The target is a bacterial phosphoesterase, and the binder is a nanobody.

Target sequence: MRLGVISDTHDRVPAIEKAVEIFNASNVDAVLHCGDFVSPFALLPFKNLEAPLYAVFGNNDGETDGIARLFSSNGWILNQRPWSFSLDGKTIAMLHEPDGIDEMAESGNYDLIVFGHTHQKSFETRNKTMLVNPGEGCGWVKGTATLAIVDISPESCVFQTIE

Starting nanobody: DVQLVESGGGLVHPGGSLRLSCAASGRTLDIVSMGWFRQAPGKDREFVAAIRWKRGITYYADSVQGRFTISRDNDKNSVYLQMNSLKPEDTAVYYCAAKRKEYSGSSYYLEYYWGRGTQVTVSS

Predicted complex (target, then binder):
């Protein structure tokens, strides 16, 4: 199973448009957005995403009702963090803030944990669980916009620069 | 264009089951996914379930996870929604949808096609 992972896009529409192109070209099975979209209008480029979109709110998402309505009407799935679910037989947890991920990873209950908030890309494996922060989709805080392409079996995580 | 025809709606008691069907016809090549949305009176349309055409991966709204199962028949360009453990909150018009690539030269965009809907009523 191959997943696209992005986070912290912060209204940067051109970066989201490019990310959608990358995810479609990578033939991902789903895209996970770990929060901080900020405005509903910034989500419109995801209408061209071939794969289903799963997301959690981040700490800067103030237009929560508008975001939730847009998700529901476009067939995108949104929840409060933390959120865990099964996709194609794999157990995924989505967070925004990294609080509690050590305990979740050591539990052995998850195949993949994705998070954001820090704007710092990272990948590691603990007790069979992949932990991935895709970095920031906006590129404004750390200077480089990134996303991740994640394979669960066999395990791989490849970061790609957006732009 | 793509035409979508739903069937299988009806009235059922709480805890009951229904199976919805949707057949696609017309320009069915380049369909990326098919699925179901629903709309209750006075509410926005909401996602229910979908299946990716390429790998057959299914995905569900949280409110139906574990109760509803989507499946497909590629030879008939059809999807089915098995709805178990139905609740009054599941009462809605259910719409079949198909997401399709629409080409313009060497590029494309995605467009949704919609059926007319079928009524599901869960009431005692």
């Amino acid at each position: 199973m191959r997943l696209g992972v992005i986070s912290d896009t912060h209204d940067r529409v051109p970066a989201i448009e490019k990310a959608v192109e990358i995810f479609n070209a990578s033939n991902v099975d789903a895209v996970l957005h770990c929060g901080d979209f900020v405005s509903p209008f910034a989500l419109l480029p995801f209408k061209n995403l071939e794969a289903p979109l799963y997301a959690v709110f981040g700490n800067n998402d103030g237009e929560t009702d508008g975001i939730a309505r847009l998700f529901s009407s476009n067939g995108w799935i949104l929840n409060q963090r933390p959120w865990s679910f099964s996709l194609d037989g794999k157990t995924i947890a989505m967070l925004h803030e990294p609080d509690g991920i050590d305990e979740m990873a050591e539990s052995g209950n998850y195949d993949l944990i994705v998070f954001g908030h820090t704007h710092q890309k990272s990948f590691e494996t603990r007790n069979k669980t992949m932990l991935v922060n895709p970095g920031e989709g906006c590129g404004w805080v750390k200077g480089t916009a990134t996303l991740a392409i994640v394979d669960i079996s066999p395990e791989s995580c490849v970061f790609q620069t957006i732009e | 264009d793509v035409q979508l025809v739903e069937s299988g709606g009806g009235l059922v008691h709480p805890g009951g089951s229904l199976r919805l069907s949707c057949a696609a016809s017309g320009r069915t090549l380049d369909i990326v996914s098919m699925g179901w949305f629903r709309q209750a009176p006075g509410k926005d349309r909401e996602f229910v379930a979908a299946i990716r055409w390429k790998r057959g991966i299914t995905y569900y709204a949280d409110s139906v996870q574990g109760r509803f199962t989507i499946s497909r028949d590629n030879d008939k360009n059809s999807v089915y929604l098995q709805m178990n453990s139905l609740k009054p909150e599941d009462t809605a018009v259910y719409y079949c949808a198909a997401k399709r690539k629409e080409y313009s030269g060497s590029s494309y965009y995605l467009e949704y096609y919609w059926g007319r809907g079928t009524q599901v009523t869960v009431s005692s």

All structures here are predicted, and each effect comes from comparing computed scores for the modelled interfaces, with nothing measured in the laboratory.

## Step 1: T58I

The substitution T58I, in the nanobody's CDR2 (numbered sequentially along the chain), leaves predicted binding essentially unchanged. Thr58 only grazes the target's Leu87, and isoleucine makes no consistent contact at all. Elsewhere, the binder's Val32 stops packing against the target's Glu50. A more hydrophobic side chain can help when it has a surface to bury against, and this one appears to find none. The starting design remains the baseline.

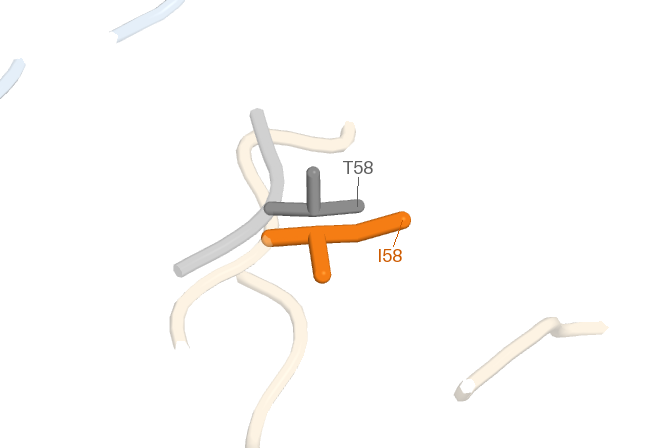
T58I is shown with no target residue near enough to draw, in the close-up colours of gray for the old side chain, orange for the new and blue for the target. In every panel, a dashed line is a polar contact in that particular model; a bond that most other predictions lack is treated as absent in the text.

## Step 2: L110V/Y112G

The CDR3 pair L110V/Y112G is inferior by the score. Valine keeps the contacts of Leu110: a backbone hydrogen bond to the target's Asn48 and packing against Asn48 and Glu50. Position 112 has no lasting contact as either tyrosine or glycine.

The differences lie further away. The binder's framework residue Phe47 loses its backbone hydrogen bond to the target's Ser72 and its packing on Gly75, and Phe37 leaves the target's Asn74. New contacts from the binder's Arg45 and Tyr59 apparently do not compensate. The nanobody may be sitting differently on the target, though we cannot say which substitution is responsible. Neither is kept.

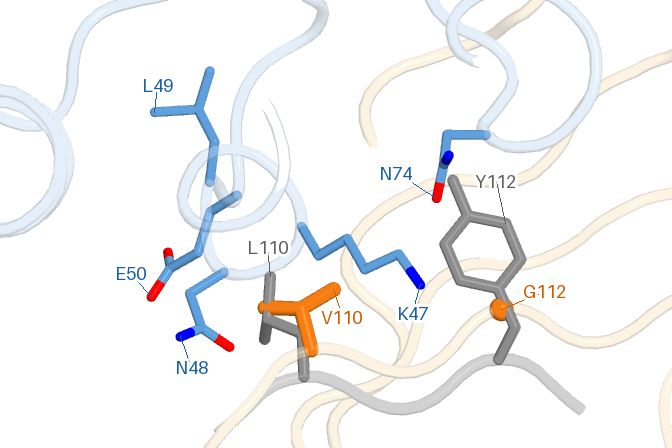
L110V/Y112G is shown with target residues Lys47, Asn48, Leu49, Glu50 and Asn74.

## Step 3: K54R/Y108T

Together, K54R/Y108T are predicted to boost binding. In CDR2, Lys54 makes a hydrogen bond to the target's Asn27. Arginine bonds to the backbone of that residue and adds a salt bridge to the target's Asp29. Its flat guanidinium group carries several hydrogen-bond donors, which suits a loop offering both backbone carbonyls and a carboxylate.

In CDR3, Tyr108 packs against and hydrogen-bonds to the target's Glu50, and the shorter threonine gives up both interactions. The new salt bridge is a plausible source of the gain, but this step alone cannot separate the two substitutions. Both enter the baseline.

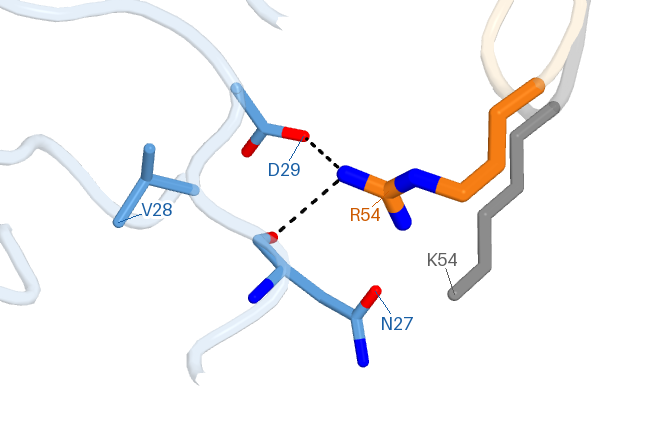
K54R is shown beside target residues Asn27, Val28 and Asp29.

## Step 4: Y59E

With Y59E, predicted binding diminishes sharply. Tyr59 of CDR2 rests on the target's Pro52 and Ile77, a nonpolar patch well suited to an aromatic ring. The glutamate variant has no reliably predicted position on the target, so its contacts cannot be read. A likely explanation is that it removes the tyrosine's fit and brings a negative charge, which is costly to strip of water, up against hydrophobic side chains. The baseline keeps Tyr59.

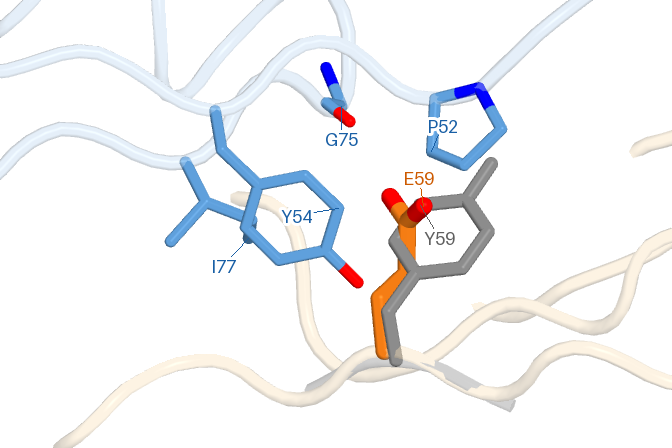
Y59E is laid onto the earlier design's pose, with target residues Pro52, Tyr54, Gly75 and Ile77.

## Step 5: R52L

R52L, also in CDR2, proves superior by the score. Arg52 hydrogen-bonds to the backbone of the target's Val28 and Asp29 and packs on Ala51, whereas leucine simply packs against Asp29. Meanwhile, the binder's Arg54 gains packing on the target's Asn27 and a hydrogen bond to the Val28 backbone.

One reading is that two arginines were crowding the same target loop, and a smaller, neutral residue at 52 lets Arg54 settle in. Hydrogen bonds lost at one position can be offset by a better fit at its neighbour. Leu52 joins the baseline.

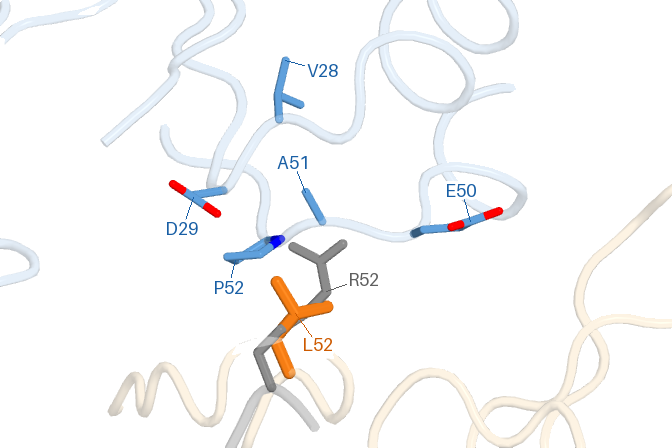
R52L is shown with target residues Val28, Asp29, Glu50, Ala51 and Pro52.

## Step 6: R54A

The substitution R54A is predicted to diminish binding. In the baseline, Arg54 hydrogen-bonds to the backbone of the target's Asn27 and Val28, packs on Asn27 and forms a salt bridge with Asp29. Alanine, with only a methyl group, keeps none of this. Because nothing else is substituted, this is direct evidence that the arginine side chain contributes to the modelled interface. Arg54 stays.

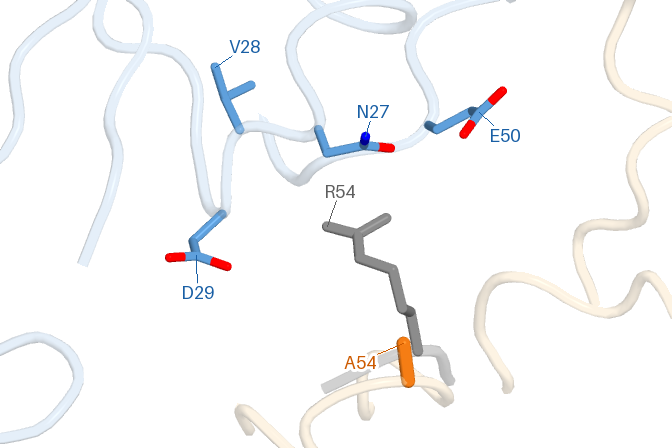
R54A is shown with target residues Asn27, Val28, Asp29 and Glu50.

## Step 7: Y59F

Y59F is far inferior by the score. Tyr59 packs on the target's Pro52 in the current baseline, and phenylalanine packs on both Pro52 and Ile77, so the contacts do not explain the drop. Chemically, only the hydroxyl is removed, and it has no identified hydrogen-bond partner on the target in the baseline.

This refines the lesson of step 4. Neither an acid nor a plain aromatic ring replaces tyrosine here, so hydrophobic packing cannot be the whole requirement. The baseline is unchanged.

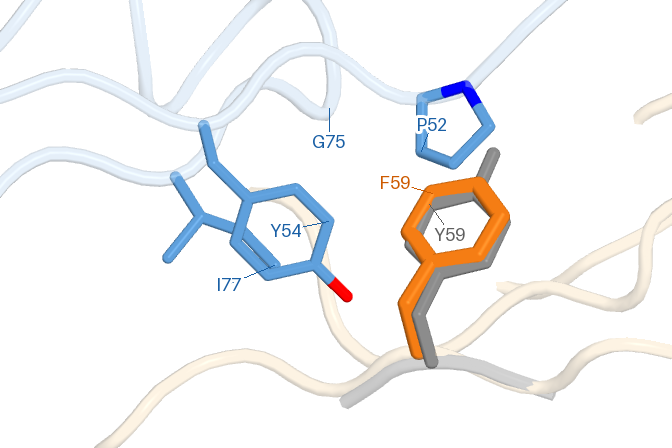
Y59F is shown with target residues Pro52, Tyr54, Gly75 and Ile77.

## Step 8: Y59F/L110Y

For Y59F/L110Y, the prediction is greatly diminished binding. Phe59 now packs on the target's Pro52, Tyr54 and Leu87. Tyr110 adds packing on the target's Leu49 and a hydrogen bond to Glu50, but lacks the backbone hydrogen bond that Leu110 makes to Asn48. Although a few contacts appear elsewhere, the binder's Arg54 loses its hold on the target's Asn27 and Val28.

Y59F causes a large drop by itself, so we cannot assign a cost to L110Y. We can say that it fails to rescue the design despite its new contacts. Both substitutions are dropped.

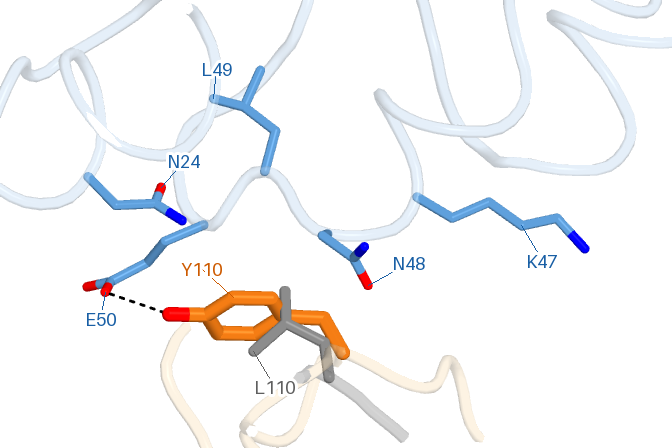
L110Y is shown with target residues Asn24, Lys47, Asn48, Leu49 and Glu50.

## Step 9: L29F/T108Y

L29F/T108Y comes out about level with the baseline by the score. The binder's position 29, in CDR1, has no persistent target contact as leucine or phenylalanine. Restoring Tyr108 brings back its hydrogen bond and packing with the target's Glu50, without any net benefit.

Unless the two substitutions cancel, those contacts are worth little, perhaps because the binder's Lys101 and Leu110 already engage Glu50. This also fits the idea that K54R supplied the gain in step 3. The baseline retains Leu29 and Thr108.

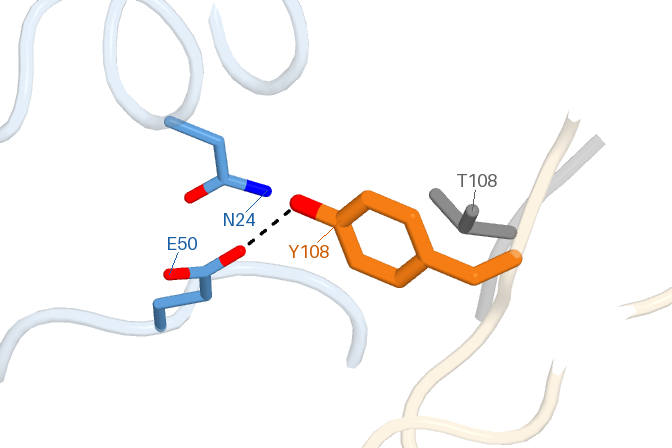
T108Y is shown with target residues Asn24 and Glu50.

## Step 10: K101S/L110F

Two CDR3 substitutions, K101S/L110F, are predicted to diminish binding severely. Lys101 forms a salt bridge with the target's Glu50, which the short, uncharged serine cannot make. Phe110 packs on the target's Asn48, Leu49 and Glu50 but, like Tyr110 before it, loses the backbone hydrogen bond to Asn48. The binder's Arg54 also loses its bond to the target's Val28.

A bulky ring at 110 may push the backbone out of position, and removing the lysine takes a charge partner away from Glu50. Either or both could account for the result, and neither substitution is carried forward.

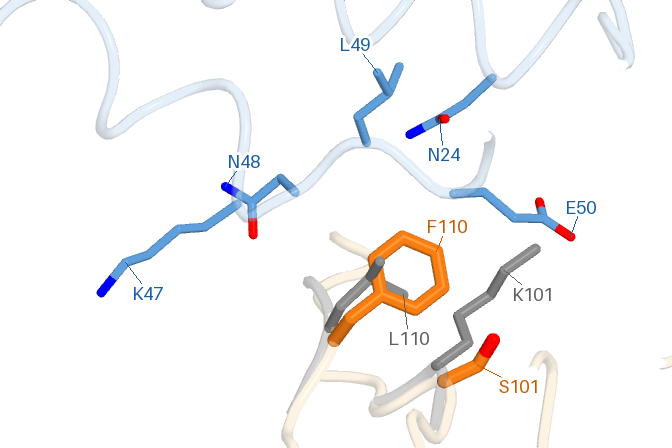
K101S/L110F is shown with target residues Asn24, Lys47, Asn48, Leu49 and Glu50.

## Step 11: R54K

Returning to lysine with R54K gives a design that is inferior by the score. The positive charge is preserved, yet Lys54 only brushes the target's Asn27, and both the backbone hydrogen bonds and the Asp29 salt bridge disappear. New packing of the binder's Leu52 on the target's Pro52 does not make up for them.

Charge alone therefore seems insufficient. Arginine's reach and spread of donors probably let it engage several acceptors at once, which lysine's single amino group does less readily. The baseline keeps Arg54.

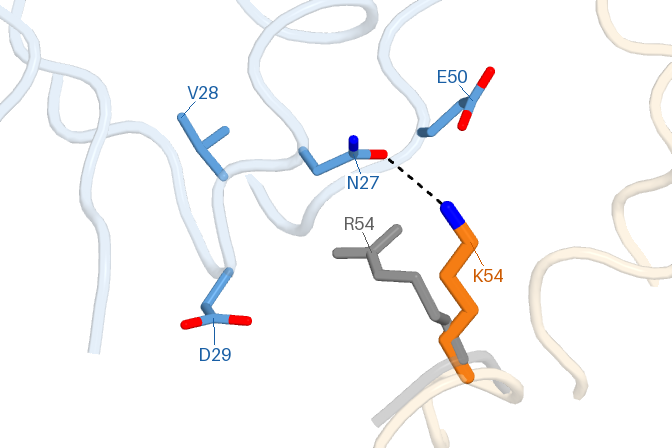
R54K is shown with target residues Asn27, Val28, Asp29 and Glu50.

## Step 12: R54H

Predicted binding diminishes with R54H. Histidine makes no steady contact with the target's Asn27 to Asp29 loop, and the neighbouring binder residue Arg55 loses its salt bridge to the target's Asp88. Histidine can donate hydrogen bonds, but it is shorter than arginine and mostly uncharged at neutral pH. As with alanine and lysine, the likely problem is that it cannot span this group of acceptors. The substitution is not kept.

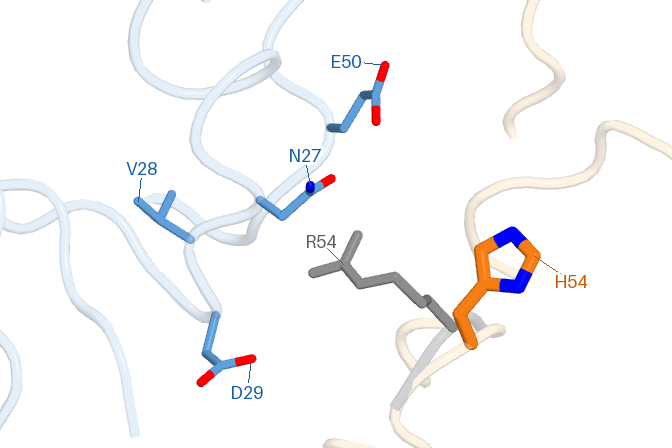
R54H is shown with target residues Asn27, Val28, Asp29 and Glu50.

## Step 13: R54K/Y103R

The combination R54K/Y103R is inferior to the baseline by the score. Lys54 again makes only glancing contact with the target's Asn27, in place of arginine's hydrogen bonds and salt bridge. Position 103, in CDR3, does not engage the target as either tyrosine or arginine.

The outcome resembles that of R54K alone, which suggests that an extra positive charge without a partner cannot replace a well-placed one. The baseline stands.

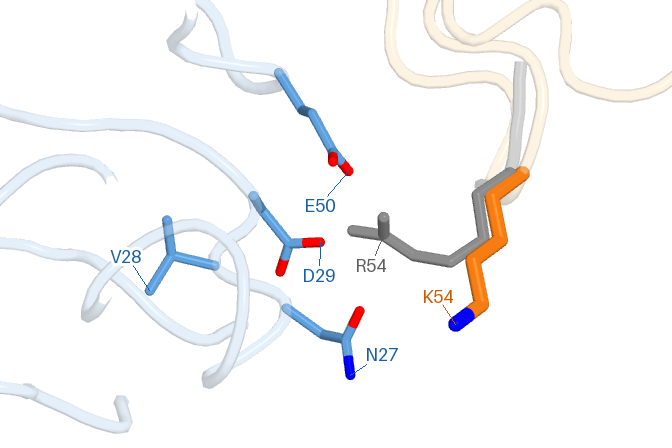
The R54K substitution of this pair is shown with target residues Asn27, Val28, Asp29 and Glu50.

## Step 14: R55L/Y112E

R55L/Y112E is predicted to diminish binding by a wide margin. Arg55 of CDR2 packs on the target's Asp29 and forms salt bridges with both Asp29 and Asp88, whereas leucine is left with a marginal contact to Asp29. Glu112 only skims the target's Lys47, where Tyr112 had no stable contact. The binder's Arg54 and Lys99 also lose hydrogen bonds to the target's backbone, at Val28 and Leu49 respectively.

Putting a hydrocarbon where two carboxylates had a positive partner is the likelier cause, although Y112E may contribute. Compare step 5, where leucine successfully replaced an arginine that made no salt bridge. Neither substitution is retained.

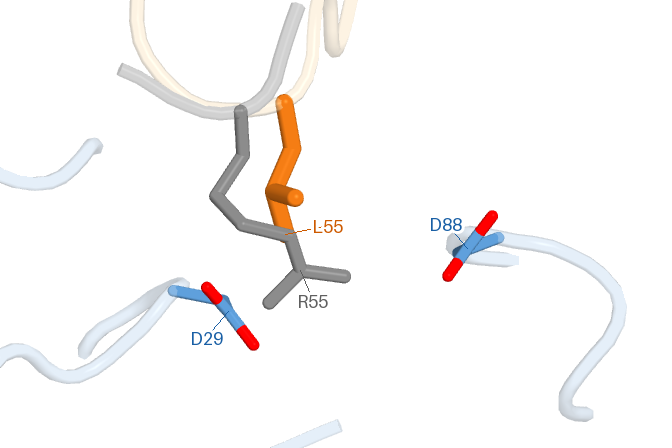
R55L is shown with target residues Asp29 and Asp88.

## Step 15: S33Q/T58A

S33Q/T58A is predicted to boost binding. Ser33 of CDR1 has no regular contact with the target, but the longer glutamine reaches the backbone of the target's Glu50 and makes a hydrogen bond. Position 58 stays clear of the target as both threonine and alanine. The binder's Leu52 also gains packing on the target's Pro52, though that contact appeared in several inferior variants too.

The glutamine's hydrogen bond is the most visible explanation, but the two substitutions are not tested separately. Both enter the baseline.

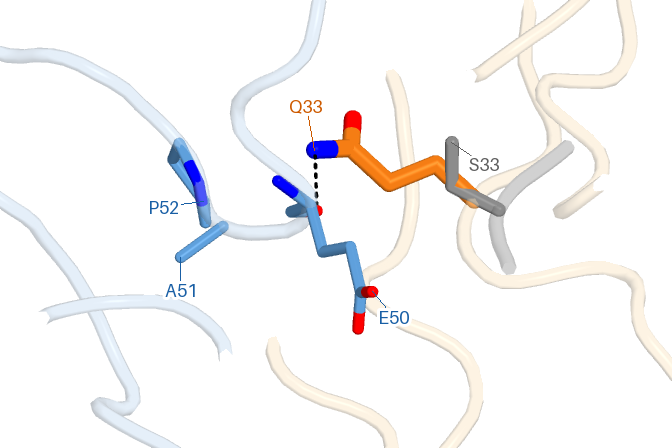
S33Q is shown with target residues Glu50, Ala51 and Pro52.

## The final design

The best design overall carries S33Q/R52L/K54R/T58A/Y108T. It is far superior to the starting nanobody by the score, and its interface is predicted with confidence.

Final sequence: DVQLVESGGGLVHPGGSLRLSCAASGRTLDIVQMGWFRQAPGKDREFVAAILWRRGIAYYADSVQGRFTISRDNDKNSVYLQMNSLKPEDTAVYYCAAKRKEYSGSSTYLEYYWGRGTQVTVSS

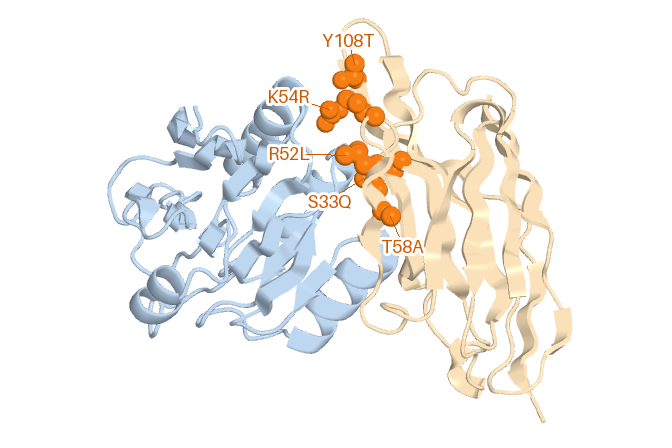
The whole final complex is shown with the target in pale blue, the binder in pale orange and the side chains that differ from the start as orange spheres.

## What this target wants from a binder

The predictions favor well-placed positive charges against the target's acidic loops. The binder's Arg54 engages the target's Asn27 and Asp29, and alanine, lysine and histidine all do worse there. Arg55 bridges the target's Asp29 and Asp88, although its importance is inferred from a paired substitution. Nearby, position 52 does better with leucine than with another arginine.

Around the target's Asn48 to Glu50, the favored design combines a salt bridge from Lys101 with hydrogen bonds to the target's backbone from Gln33 and Lys99. Leu110 packs there while keeping its own backbone bond to Asn48. Over the target's Pro52 and Ile77, the predictions strongly prefer tyrosine at binder position 59. The framework residues Phe37 and Phe47, never substituted here, cover the target's Ser72 to Gly75.

The predictions argue against glutamate or phenylalanine at 59 and, less directly, against aromatic rings at 110 or removing the charges at 55 and 101. Extra bulk at binder positions 29 and 58, extra charge at 103 and extra contacts from 108 show no evident benefit.